# Reading a minibinder interface on bacterial dUTPase

A tyrosine stands among aspartates on one helix of our target, a bacterial dUTPase, putting an aromatic ring in the middle of an acidic patch. What should a binder offer such a surface?

Target sequence: MHWAELYEYQRQLDKYIEQHKNVEKESVVDHKTLAFYVELGELANETRCFKFWSNKPESDHETIKEEYVDGLHFLLSLGIELNSYVESAEISDVTSRTEAFLTVYQRLGEWKRKKTKQAYQNLFDAYVTLAAALNISEEDMKQAYLEKNDENYDRQDRGY

Starting 92-residue minibinder: GIEKYRLLLRLFSELAEEATRRSGSEEHREVFKELYEFLRREVEAAEGEDSHEIQVRLRRYARERFGGVSKELRRAIISVIYESFFRFRVSQ

Folding the sequences together gives this model.
């Protein structure tokens, strides 16, 4: 995956949004961090992987890809805010989807506390590992990201 | 000008032809022809604008003009626009 390509798309979108809104810069990192925590929970809910008491199936794969990309949007944006750019991601083996999610939560907490480039890399690796655990290919991830990126421009133009 | 963006026009045309060939669809060809002509006019009229501003206008045009096309064609349009502009910017 050419992560540099996605970072460039995200940088352009972030800049476009800032031109159309008065955003206080000093608090945006905390807001984006909370947004990422929220998106991770929403993604888990769509997979239903942790609901051992239920027989209800997970959501459609398209829905799961869209929720994953919502999180990816904030992950990329946070990297830009802190000048932390990933050039490659290492995918790890996991024993379950629940383990993959818990690892992302752990790395997110570590990154939030440390704010180091290595902690960001570890978080990024965990999030890409989660994509693999969810059967989201790199091609599917990129296509879903581009669609959401374009949609975000449209929302901004309409005043959303 | 057009001389500043000549590579962009070539990249867009090449990627659009590939997408059309993969689909085998005359509709793809017709849509990409119209998008190319819009892009050509925008780059000819550009007055020192960043390529990103041109890209935003092209995406807006595509959304307004071709919002009712199939999901497959919409995905192709988005992919061709994003990839052509990215390759152009990296080459600069």

That tyrosine is the target's Y153, and the binder meets the site with its helices 3 and 4. Every structure and outcome here is a computed prediction, with no laboratory measurement behind it. Each mutant is made from the incumbent, the best design so far, and compared with it. Mutated residues are always the binder's, and the partners they touch are the target's.

## Y82W

On helix 4, Y82 packs against target Y9, L146, N149 and D150, and hydrogen-bonds to Y9, N149 and the D150 backbone. Is Y82W predicted to improve on the incumbent?

Result: No, it is a large step backward. Tryptophan reaches Y153 and still bonds to D150 but loses N149, while binder H52 and V56 stop packing on Y153. The larger ring probably crowds its neighbours.

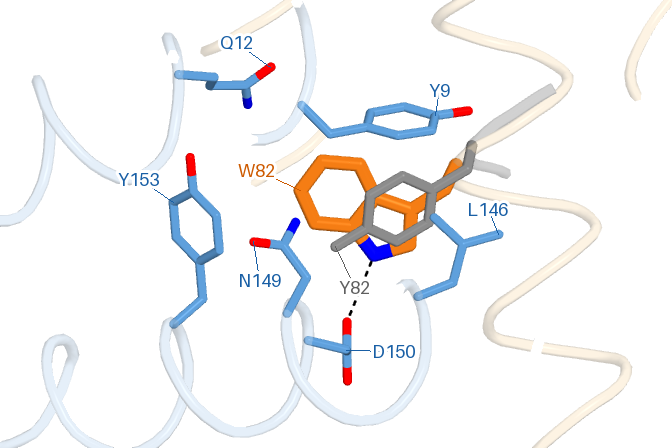
Y82W near target Y9, L146, N149, D150 and Y153, with the old side chain gray, the new one orange and target residues blue. Throughout, dashed lines are the polar contacts of just the one model drawn; a bond that most other predictions lack is treated as absent in the text.

## R63Q and S79T

R63, on helix 3, forms salt bridges with target D150 and D154; S79, on helix 4, only grazes Q143 and L146. True or false: this pair boosts predicted affinity.

Result: True, and the mutant becomes the incumbent. Q63 gives up the bridges, but T79 hydrogen-bonds to Q143. Threonine may supply the gain, though neither mutation is tested alone.

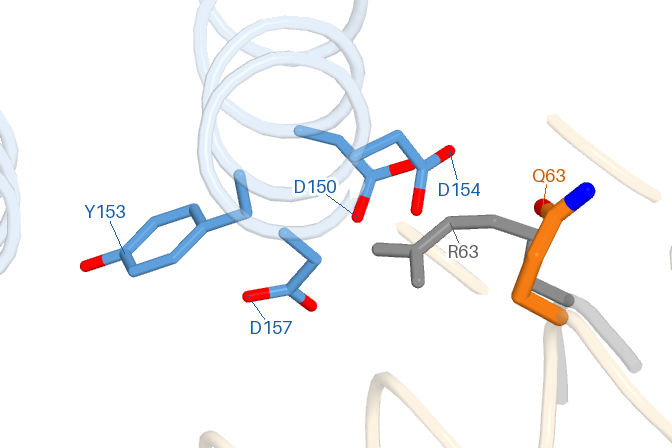
R63Q beside target D150, Y153, D154 and D157.

## Q63R and F86Y

Q63 just brushes target D154, while F86, on helix 4, lies against H2, E5, E8 and Y9. Do these mutations weaken or strengthen modelled binding?

Result: They strengthen it, and both carry forward alongside T79. R63 recovers its bridges, and Y86 keeps phenylalanine's partners. Restored charge pairing could help, as could a hydroxyl near polar residues; we cannot divide the credit.

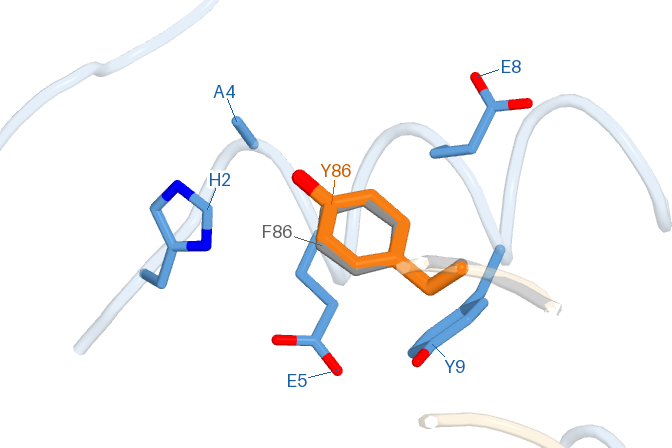
F86Y against target H2, E5, E8 and Y9.

## R59Y and Y86F

R59, on helix 3, pairs with target D150 and packs on Y153; Y86 covers H2, E5, E8 and Y9. How would you describe this mutant's predicted impact?

Result: Strongly negative, most likely. Y59 keeps only Y153, F86 loses H2, and binder K71 loses its bridge to target E62. Either mutation could be responsible.

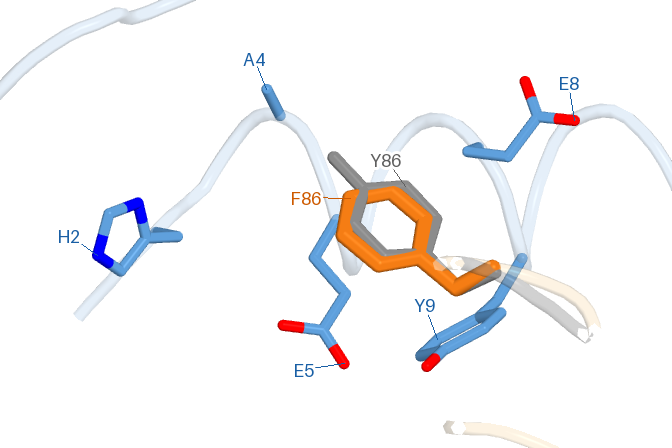
Y86F against target H2, E5, E8 and Y9.

## R60K and Y82R

R60, on helix 3, bridges to target D157, and Y82 sits among Y9, L146, N149 and D150. Does this pair weaken computed binding?

Result: Yes, greatly. K60 finds no stable partner, and R82 keeps the N149 bond but loses D150. Lysine may lack the reach, and a flexible arginine may be a poor substitute for a ring.

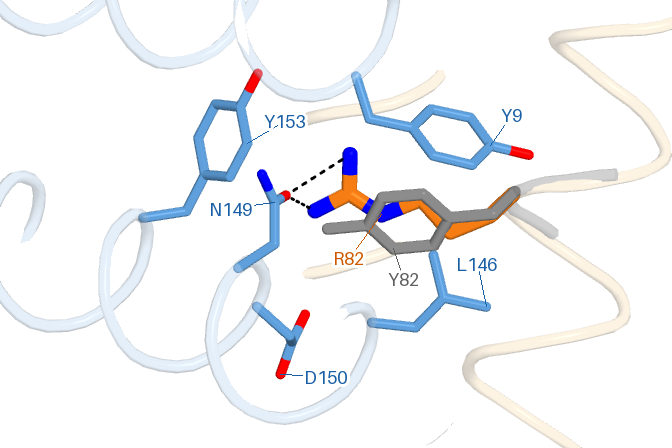
Y82R among target Y9, L146, N149, D150 and Y153.

## E83R and Y86W

E83, on helix 4, pairs with target K142 but lies near the like-charged E5. Y86 rests on H2, E5, E8 and Y9. Should we expect an improvement on the incumbent?

Result: No, the prediction is far worse. R83 trades K142 for a bridge to E5, W86 trades H2 for A4, and binder H52 loses Y153. Relieving the apparent repulsion does not seem to cover the combined costs.

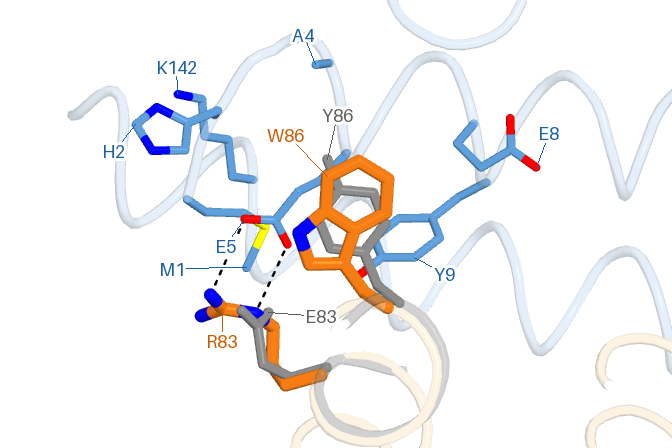
E83R and Y86W near target H2, A4, E5, E8, Y9 and K142.

## E83I

Here E83, between target K142 and E5, changes alone. True or false: E83I raises predicted affinity.

Result: False; it goes down. Isoleucine hardly reaches E5, Y9 or K142. Both replacements at this position lose the K142 bridge, suggesting that it is worth the nearby negative charge.

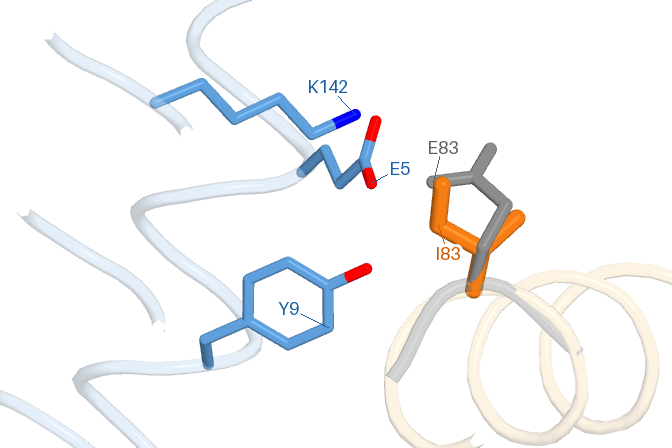
E83I near target E5, Y9 and K142.

## Y82V

Y82 spans target Y9, L146, N149 and D150. Does Y82V weaken or strengthen binding in the model?

Result: It weakens it sharply, and the binder shifts position. Valine touches only Y9 and L146, with no hydrogen bonds. A short hydrophobic side chain apparently cannot reach the polar partners.

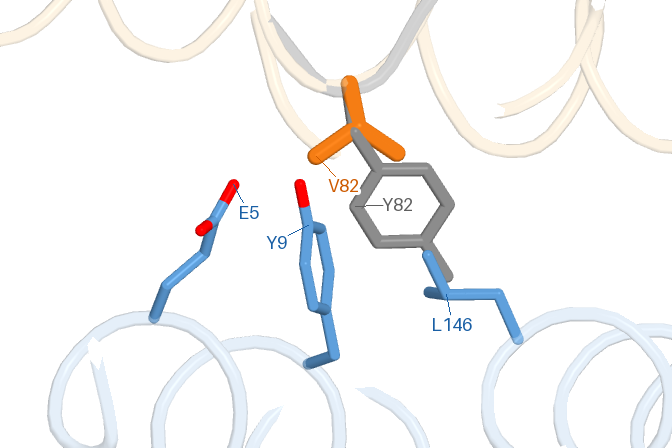
Y82V near target E5, Y9 and L146, with the old binder laid onto the new pose.

## I78H

I78, on helix 4, packs against target L146 and E147. What impact would you predict for I78H?

Result: Negative, most likely. Histidine keeps both partners and adds a hydrogen bond to D150, although binder R75 stops packing on E147. Perhaps a polar ring suits L146 less well than isoleucine; an extra bond is no guarantee.

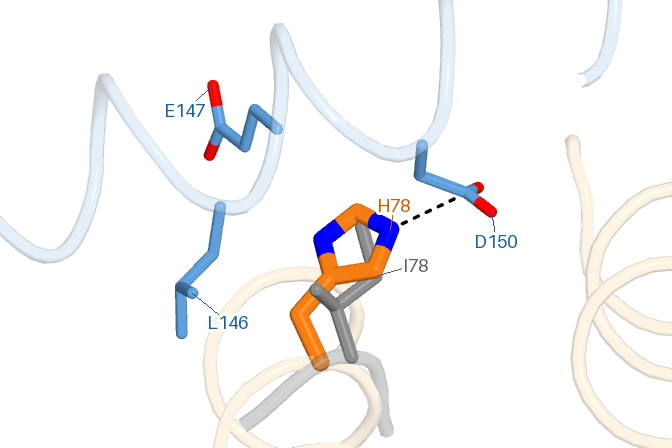
I78H beside target L146, E147 and D150.

## R59Y and K71R

R59 contacts target D150 and Y153, while K71, on helix 4, bridges to target E62. Does this pair weaken predicted binding?

Result: Yes, it does. Y59 again keeps only Y153, and R71 leaves E62 to graze E147. Both mutants containing Y59 fall behind, which casts suspicion on it without isolating it.

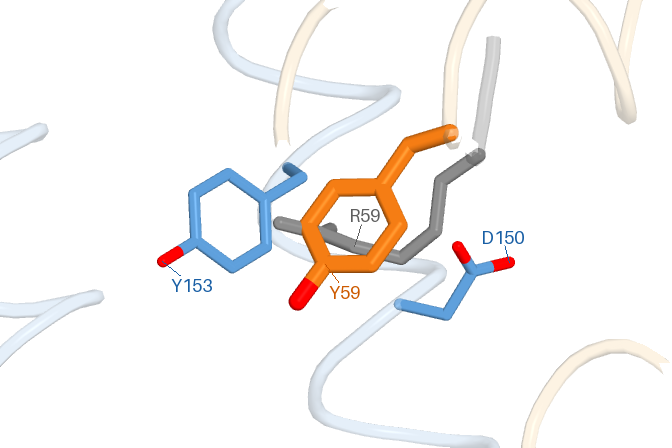
R59Y beside target D150 and Y153.

## V56E

V56, on helix 3, packs on target Y16 and Y153. Is V56E predicted to beat the incumbent?

Result: No, it is a step backward. Glutamate keeps only Y16, and binder H52 also loses Y153. A carboxylate is probably ill suited to aromatic rings bordering an acidic patch.

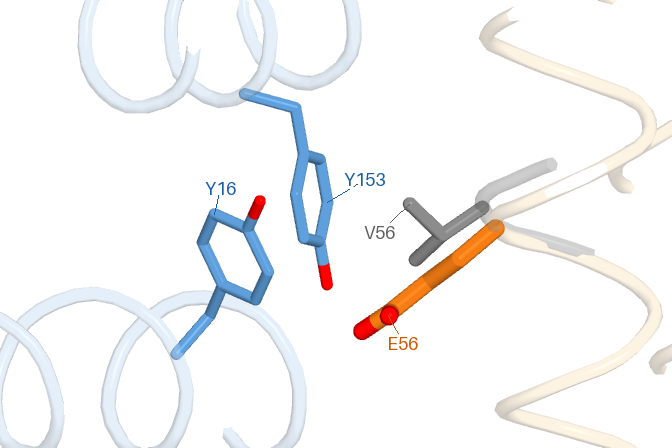
V56E near target Y16 and Y153.

## V56I and R75S

V56 touches target Y16 and Y153. R75, on helix 4, bridges to target E62 and E147 and packs on Q143. True or false: this pair boosts computed affinity.

Result: False; it stays about level, and the incumbent remains. I56 keeps only Y16, S75 hydrogen-bonds to Q143 and E147, and binder R59 gains a bridge to D157. The new bonds may offset the lost contacts.

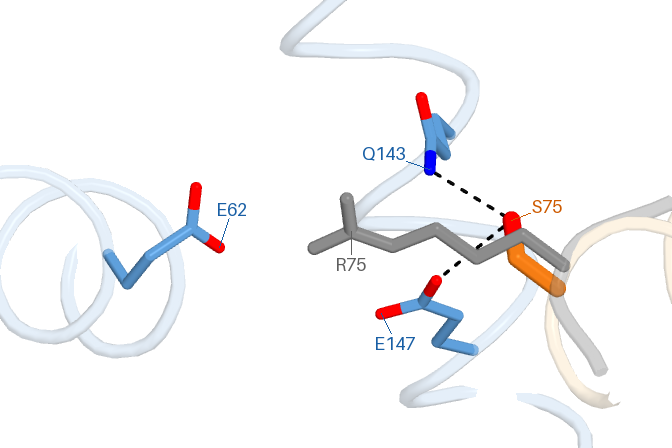
R75S near target E62, Q143 and E147.

## R59L

R59 has its salt bridge to target D150 and its packing on Y153. Does R59L weaken or strengthen predicted binding?

Result: It strengthens it, giving a new incumbent. Leucine scarcely touches D150, and binder T79 loses its Q143 bond, so the contacts do not explain the gain. Leucine might stabilize helix 3 or ease charge crowding beside binder R60 and R63.

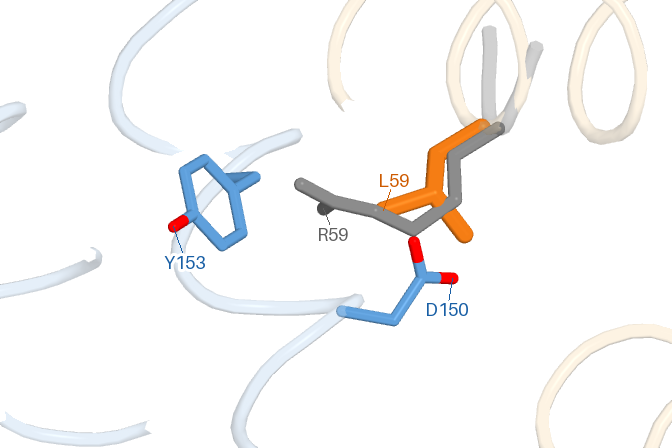
R59L beside target D150 and Y153.

## L59R and Y82G

L59 only skims target D150, while Y82 contacts Y9, L146, N149 and the D150 backbone. How would you describe this pair's modelled impact?

Result: Very negative, most likely. R59 regains D150 and Y153, but G82 keeps only a backbone hydrogen bond to Y9. Besides undoing the leucine gain, this mutant probably leaves a cavity and loosens helix 4.

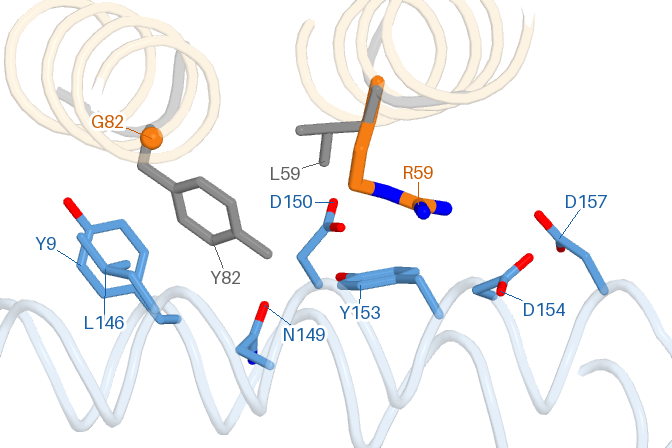
L59R and Y82G near target Y9, L146, N149, D150 and Y153.

## K71Y and Y86W

K71 now hardly reaches target E62, and Y86 covers H2, E5, E8 and Y9. Is this pair expected to weaken binding?

Result: Yes. Y71 packs on and hydrogen-bonds to E147, but W86 again swaps H2 for A4, and binder R89 loses its bridge to E8. Tryptophan may be too bulky here, though it is never tested alone.

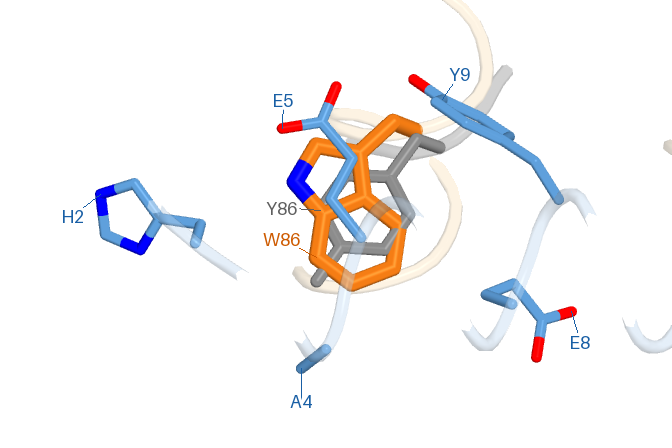
Y86W against target H2, A4, E5, E8 and Y9.

## V56T and Y86F

V56 rests on target Y16 and Y153, and Y86 on H2, E5, E8 and Y9. Is this mutant a predicted improvement?

Result: No, it falls behind. T56 and binder H52 lose Y153, F86 loses H2 and E8, and binder R89's bridge to E8 breaks. Thinner packing at both spots may be the cause.

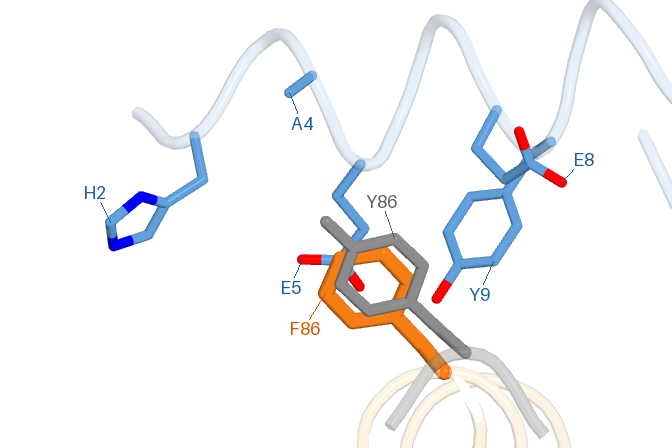
Y86F near target H2, E5, E8 and Y9.

## R63N

R63 now bridges to target D150, D154 and D157. True or false: R63N increases predicted affinity.

Result: False; it drops steeply. Short, neutral asparagine only brushes D150. Glutamine also lost the bridges, but its longer side chain, the accompanying S79T or the presence of R59 may have softened that loss.

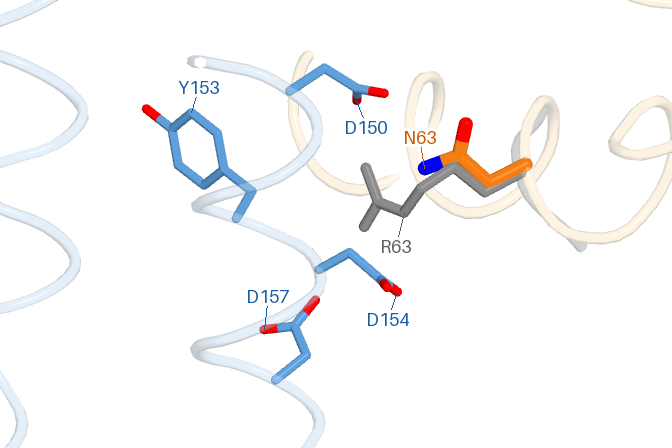
R63N beside target D150, Y153, D154 and D157.

## The overall best design

The best design carries R59L, S79T and F86Y. It is predicted to bind far better than the start, with a confidently modelled interface.

Final sequence: GIEKYRLLLRLFSELAEEATRRSGSEEHREVFKELYEFLRREVEAAEGEDSHEIQVRLLRYARERFGGVSKELRRAIITVIYESFYRFRVSQ

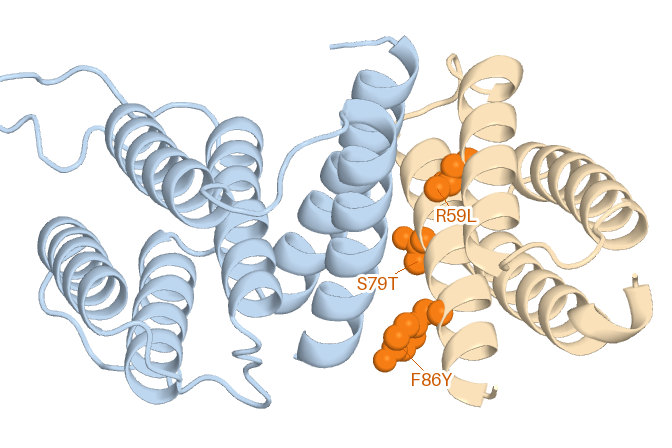
The final complex, with the target pale blue, the binder pale orange and side chains that differ from the start as orange spheres.

## What does this target want?

On helix 4, the predictions favor tyrosine at binder position 82, combining packing on target Y9 and L146 with hydrogen bonds to N149 and the D150 backbone. Every mutant replacing it fares far worse. They also favor hydrophobic I78 against L146, acidic E83 opposite K142 and, less certainly, T79 and Y86. Position 75 may accept a small polar side chain.

On helix 3, they favor a long, positive R63 facing the target's aspartates, probably R60 reaching D157, and a small hydrophobic residue at 56 beside the target's tyrosines. Binder H52 is never mutated, but loses target Y153 in several poorer mutants. At 59, leucine is preferred even over a salt bridge.

The predictions argue against an acid at 56, asparagine at 63, histidine at 78, removing the acid at 83 and, tentatively, tyrosine at 59 or tryptophan at 86.